Biochemist: The target is RPABC3, a subunit of DNA-directed RNA polymerases I, II and III, from an unclassified Amoebophrya.

Target sequence: MPAAATSSSTNQTSAITEYGALMQPPNLLLEDVMTVSNVDHSRFDKVGRITLESQETSTKLEYDVYTELYPVEVGESLHIVMLKTLALGEKLESYAQHDKRVLGANIADKFGYVTYGTCYERSQKDGKTTVHISFGGLLMRATSEDTHLRGINLDDRVYCLVKKDDLVS

Starting minibinder sequence: GKRYRVKLTTGEEIEPENVEVLDVKESEDGLLLEVLFTYKKDGYVFVKRKIVLNTGDEEVILIVDPEVYTYVPDPDN

Structure prediction before any mutation:
């Protein structure tokens, strides 16, 4: 039964290849470690508009987060990942990608907060590119040099995956 | 106040105990409602913000495409 040993090796290789394919262009749109510089609750008590500034680049995000269930404080470091899809499937990716019963374990399981939305505006000013994304009415404005945002175009569907970048101190 | 029902574009209606309206804001002219709400489904909490017409009815139906706008919380267990 040559399939047994090959299947085991293939399963490990497939899992590594699947994550690798998801975490590189063209699927990977942005990956950054960002510091929370502001949390604004002026419009809603339970949703915070957080300001994130990249530790490495000039990237800045303004991002609506359901802070009642995903608390965020100024000074925290967040690992931000933006992807086109969560799985290498064709037919189920847009409807059921977050549903473990359909896809089994997926990359979103490694993150504490996941949104999926549509880019509804893209503009350039003073050498910077700005994209606007709506996640079910909760918004993001991302501003950076164009090279960091050129994979995100008008009408694109985009996942934003967030986890705490917890360094034990 | 008003009663809010959540219907998914798939045809499913979310049971009232799984819907929570977090905030409602009325436009200055009274014609629109901005509704911030959540619903629970399949072990996840989804958060939405929708702007709908203010018809004056006691019941407001929020039609949601579950495919496009998703929050996926980290389960406790």
């Amino acid at each position: 039964m040559p399939a047994a040993a090959t299947s085991s090796s293939t399963n490990q290789t497939s899992a590594i290849t699947e994550y690798g394919a998801l975490m590189q262009p063209p699927n990977l749109l942005l990956e950054d470690v960002m510091t929370v510089s502001n949390v604004d609750h002026s419009r809603f008590d339970k949703v915070g508009r957080i300001t994130l500034e990249s530790q490495e680049t000039s990237t800045k995000l303004e991002y609506d987060v359901y802070t009642e269930l995903y608390p965020v404080e100024v000074g925290e470091s967040l690992h931000i990942v933006m992807l086109k899809t969560l799985a290498l499937g064709e037919k189920l990716e847009s409807y059921a990608q977050h549903d473990k019963r359909v896809l089994g374990a997926n990359i979103a399981d490694k993150f504490g907060y996941v949104t999926y939305g549509t880019c509804y505006e893209r503009s350039q000013k003073d050498g910077k590119t700005t994209v606007h994304i709506s996640f079910g009415g909760l918004l993001m404005r991302a501003t950076s040099e164009d090279t960091h945002l050129r994979g995100i175009n008008l009408d694109d569907r985009v996942y934003c995956l967030v986890k705490k970048d917890d360094l034990v101190s | 106040g008003k009663r809010y029902r959540v219907k998914l574009t798939t045809g499913e209606e979310i049971e009232p105990e799984n819907v929570e309206v977090l905030d409602v804001k009325e436009s200055e002219d009274g014609l629109l409602l901005e509704v911030l709400f959540t619903y629970k489904k399949d072990g996840y909490v989804f958060v939405k913000r929708k702007i709908v017409l203010n018809t004056g009815d006691e019941e407001v139906i929020l039609i949601v495409d579950p495919e496009v706008y998703t929050y996926v919380p980290d389960p406790d267990n």

Structural biologist: Every structure and change in binding we discuss is computed, and none is an experimental observation.

Biochemist: What does the replacement K7Q do in the binder?

Structural biologist: Predicted binding is essentially unchanged. Neither lysine nor glutamine at this first-strand position makes lasting contact with the target, so the lost charge seems to matter little. The starting design remains the incumbent.

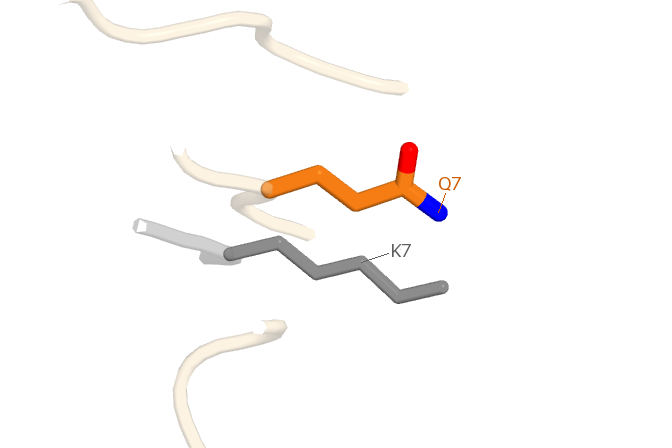
K7Q, with no target residue near enough to draw; close-ups show the old side chain in gray, the new in orange and target residues in blue. Each close-up shows one of several predicted models, with close polar atoms joined by dashes; the description keeps to bonds found in a majority of the models.

Biochemist: What about V47M, in the binder's fourth strand?

Structural biologist: It is predicted to weaken binding, so valine stays. Valine rests against the target's Y66 and L138, and methionine keeps both while also reaching the target's own V47. Elsewhere, binder E67 comes near the like-charged target E93. That repulsion, or the cost of ordering a flexible side chain, may outweigh the added contact.

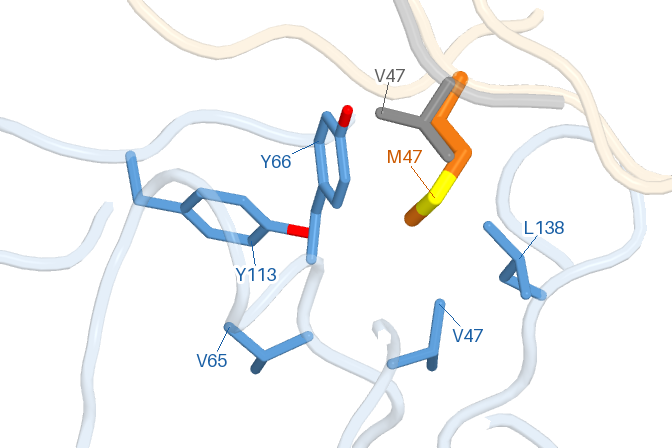
V47M with the target's V47, V65, Y66, Y113 and L138.

Biochemist: And the neighboring replacement, K48Y?

Structural biologist: This variant is predicted to bind more tightly and becomes the incumbent. Both side chains lie against target G136, where a flat ring may cover the exposed backbone better than lysine does. Binder D42 loses an unfavorable approach to target D99, but also its salt bridge to R101, and binder Y44 loses a hydrogen bond to the target's H98 backbone. The contacts alone don't settle the cause.

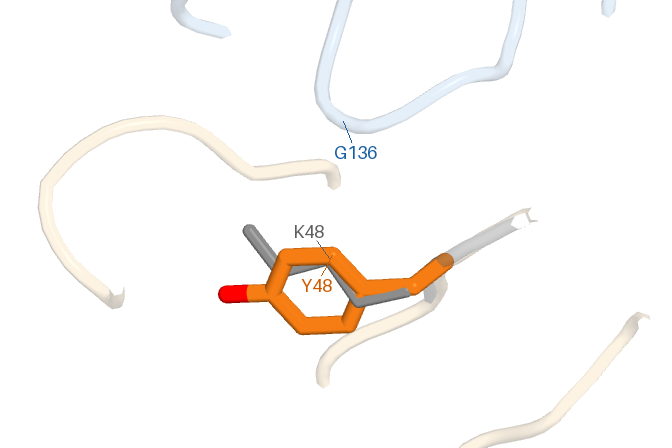
K48Y beside the target's G136.

Biochemist: With Y48 in place, how does V68I fare?

Structural biologist: Predicted affinity is about the same. Valine, in a binder loop, only grazes the target's Y116, G117, T118, G136 and R157. Isoleucine sits more firmly against G117, F135 and R157, so there appears to be room for an extra carbon but little reward. We keep valine.

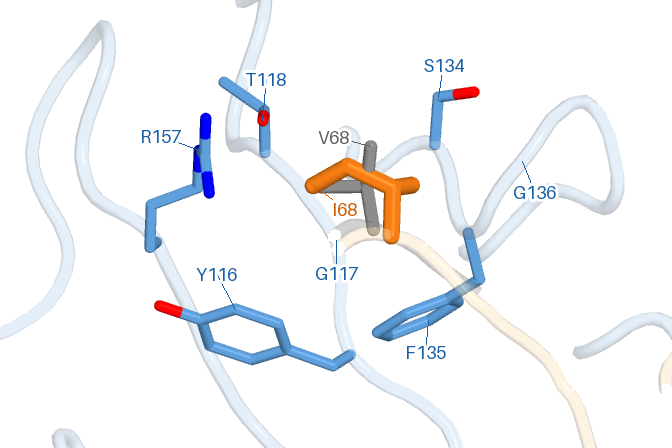
V68I among the target's Y116, G117, T118, F135, G136 and R157.

Biochemist: What happens with E34M, in the third strand?

Structural biologist: Predicted binding is weaker, and the incumbent stands. The binder's glutamate forms a salt bridge with target R43 and leans against F44. Methionine preserves the F44 contact but cannot pair with arginine, which suggests that the negative charge is useful here.

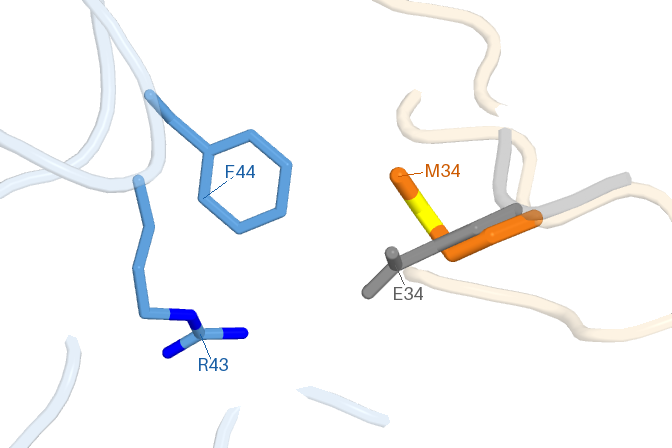
E34M near the target's R43 and F44.

Biochemist: What does Y69F do in the binder's sixth strand?

Structural biologist: It is predicted to strengthen binding, and it is carried forward. Either residue makes a backbone hydrogen bond with target Y116 and lies against that tyrosine. Phenylalanine also meets target Y159, while binder V68 settles against Y116. Removing the hydroxyl may let the ring nestle into this aromatic patch without burying a polar group.

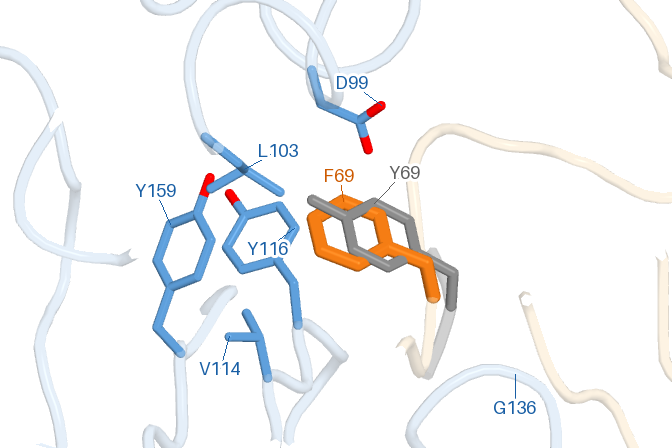
Y69F with nearby target residues, including V114, Y116 and Y159.

Biochemist: Back at binder position 47, what about V47A?

Structural biologist: Predicted affinity is much lower, so it is dropped. Alanine still touches target Y66 but no longer reaches L138. The contacts of binder V68 with target Y116 and binder F69 with target Y159 also disappear. Taken with the methionine variant, this suggests a site that suits valine's compact, branched shape, which also favors a strand.

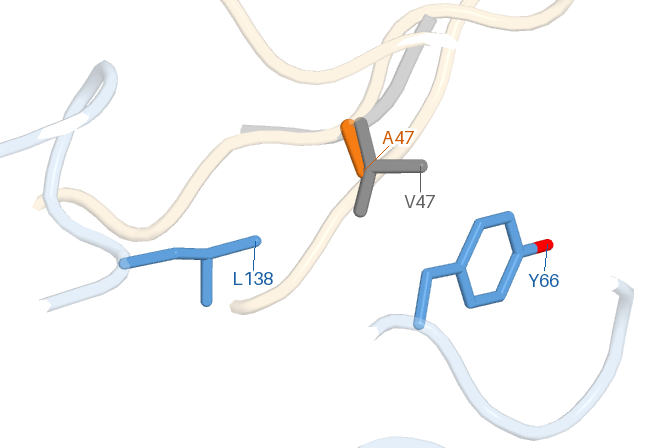
V47A facing the target's Y66 and L138.

Biochemist: How does the binder respond to F46K?

Structural biologist: It is predicted to bind more weakly, and phenylalanine is retained. In the incumbent, this fourth-strand residue has no persistent target contact, and lysine merely brushes target Y95. Yet binder V68 and F69 lose touch with target Y116 and Y159, respectively. The effect may be indirect, with phenylalanine supporting the binder's own structure.

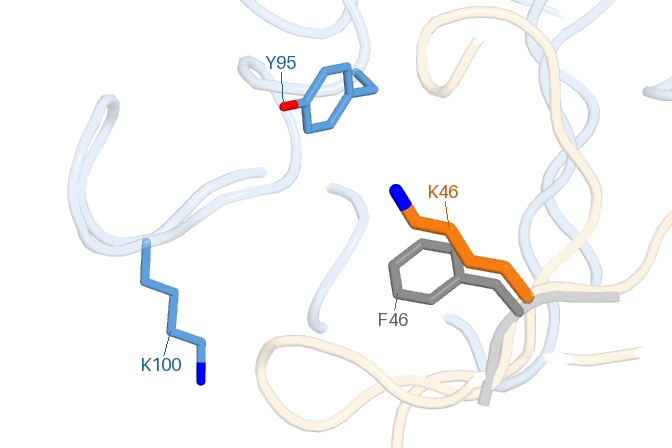
F46K with the target's Y95 and K100.

Biochemist: And T70S, in the sixth strand?

Structural biologist: Predicted binding is stronger, making this the new incumbent. Threonine contacts the target's Y113, T115 and L138. Serine gives up L138, keeps the other two and forms a hydrogen bond to the target's F135 backbone. Shedding a methyl group may help the hydroxyl fit a tight space.

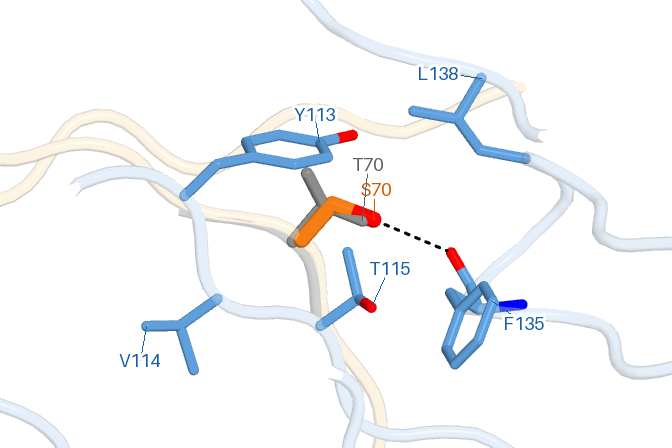
T70S amid the target's Y113, V114, T115, F135 and L138.

Biochemist: What comes of Y71I, one residue along?

Structural biologist: Predicted affinity hardly moves, so tyrosine stays. Like tyrosine, isoleucine rests on target V114 and shares a backbone hydrogen bond with it. Binder S70 loses its bond to target F135 without an evident penalty, which cautions against crediting that bond alone for serine's advantage.

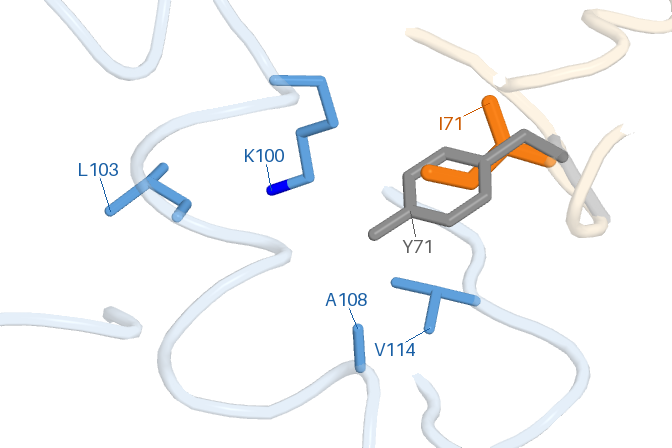
Y71I with the target's K100, L103, A108 and V114.

Biochemist: And Y71L at the same position?

Structural biologist: Predicted binding is again comparable, and the incumbent is unchanged. Leucine maintains both the backbone bond and the side-chain contact with target V114, although binder F69 slips away from target Y159. Position 71 seems to work through strand pairing and some hydrophobic bulk, with no need for a ring.

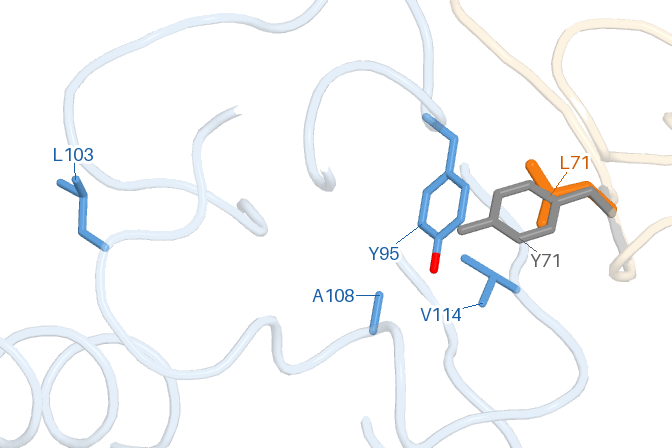
Y71L with the target's Y95, L103, A108 and V114.

Biochemist: What is the result of F69N in the binder?

Structural biologist: It is predicted to weaken binding and is not kept. The backbone hydrogen bond to target Y116 survives, but the side-chain contacts with Y116 and Y159 go, as does binder V68's contact with Y116. A small polar amide probably cannot cover those tyrosines as a phenyl ring does.

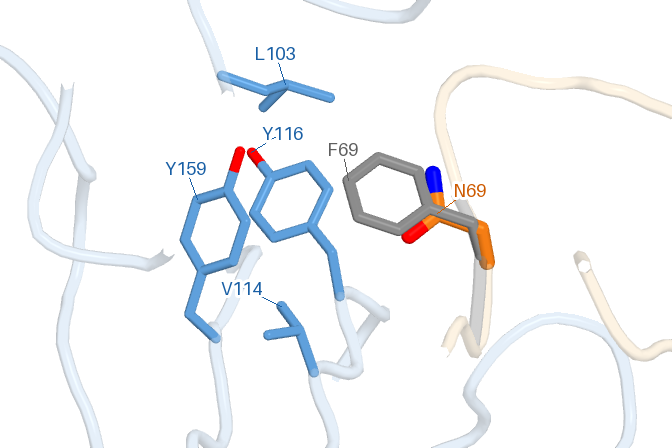
F69N near the target's L103, V114, Y116 and Y159.

Biochemist: How about F46H?

Structural biologist: Predicted binding is far weaker, so F46 remains. Neither ring holds a steady contact with the target, yet binder V68, F69 and S70 part from target Y116, Y159 and Y113, respectively. Since lysine is also unfavorable, the binder may need a nonpolar residue here to position that stretch. Direct contacts don't explain the size of the loss.

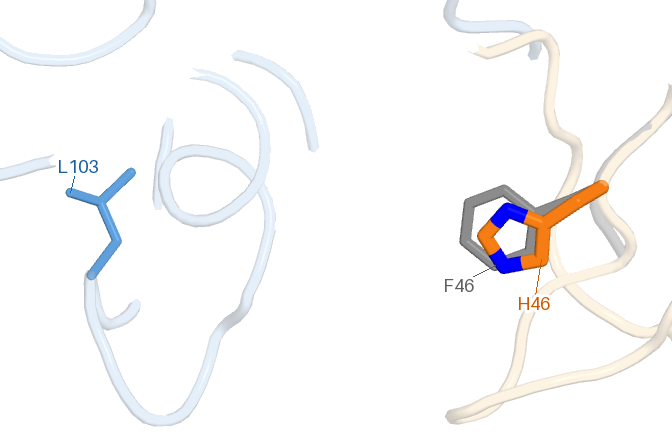
F46H with the target's L103.

Biochemist: What does V72F do in the sixth strand?

Structural biologist: This variant is predicted to bind much more weakly and is set aside. Both residues touch the target's Y66, L69 and Y113. With phenylalanine, however, binder V45 loses target L69, and binder V68 and F69 lose target Y116 and Y159. The larger ring plausibly props the two surfaces apart.

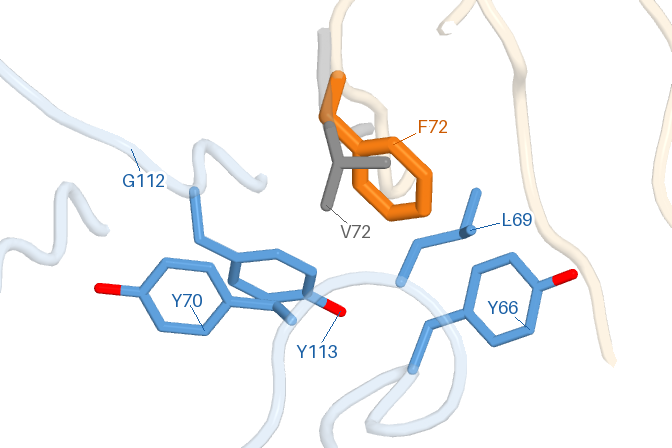
V72F among the target's Y66, L69, Y70, G112 and Y113.

Biochemist: And the binder replacement S70N?

Structural biologist: Predicted affinity is far lower, and serine is kept. Asparagine still hydrogen-bonds to the target's F135 backbone and touches T115, and it adds contacts with F135 and L138. But both it and binder V72 lose target Y113, and binder V68 loses target Y116. As serine also outperforms threonine, small size appears to matter more than extra contact.

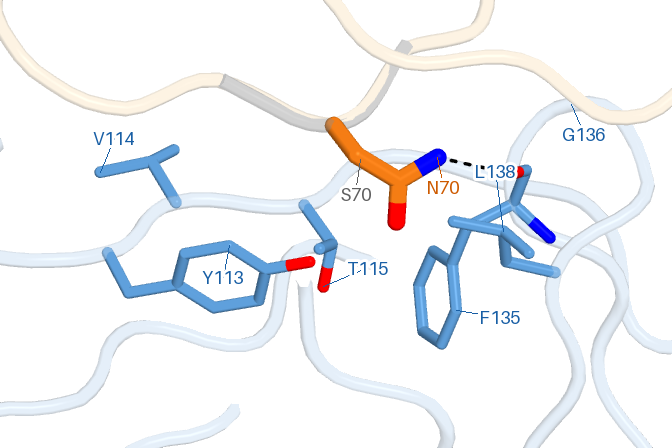
S70N with the target's Y113, V114, T115, F135, G136 and L138.

Biochemist: Which design is best overall?

Structural biologist: The one carrying K48Y, Y69F and T70S. It is predicted to bind far more tightly than the starting design, and its interface is modelled with confidence.

Final sequence: GKRYRVKLTTGEEIEPENVEVLDVKESEDGLLLEVLFTYKKDGYVFVYRKIVLNTGDEEVILIVDPEVFSYVPDPDN

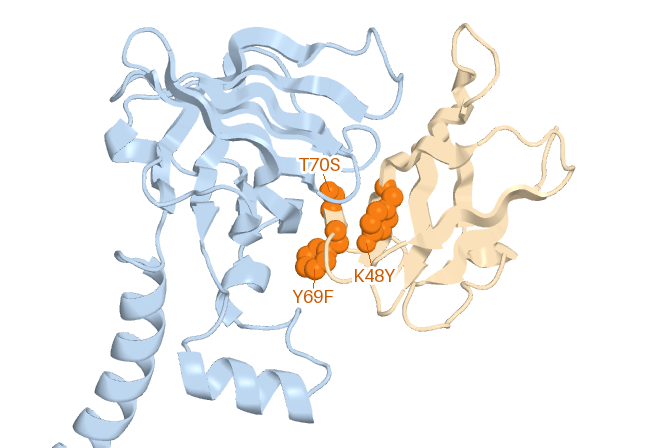
The final complex, with the target in pale blue, the binder in pale orange and side chains that differ from the start as orange spheres.

Biochemist: So what does this target want from a binder?

Structural biologist: The predictions favor a binder strand paired with the target's V114 to Y116 segment through the backbones of binder residues 69 and 71. Along that strand, they favor phenylalanine at 69 against target Y116 and Y159, a small serine at 70 near target F135, and a compact valine at 72 against target Y66, L69 and Y113. Tyrosine, isoleucine and leucine serve about equally at 71, as do valine and isoleucine at 68.

On the binder's fourth strand, they favor valine at 47 against target Y66 and L138, tyrosine at 48 over target G136, and phenylalanine at 46 despite its lack of steady target contact. Binder E34 supplies a negative partner for target R43.

Other modelled contacts are untested by any replacement. Binder R49 hydrogen-bonds to the target backbone at G136 and G137, binder D23, K25 and L36 gather around target F44, and binder E20 and E67 form salt bridges with target K46 and R157, respectively.

In the binder, the predictions argue against added bulk at 70 or 72, lengthening or trimming the valine at 47, polar replacements at 46 or 69, and removing the charge at 34. A close fit appears to serve this target better than simply touching more of it.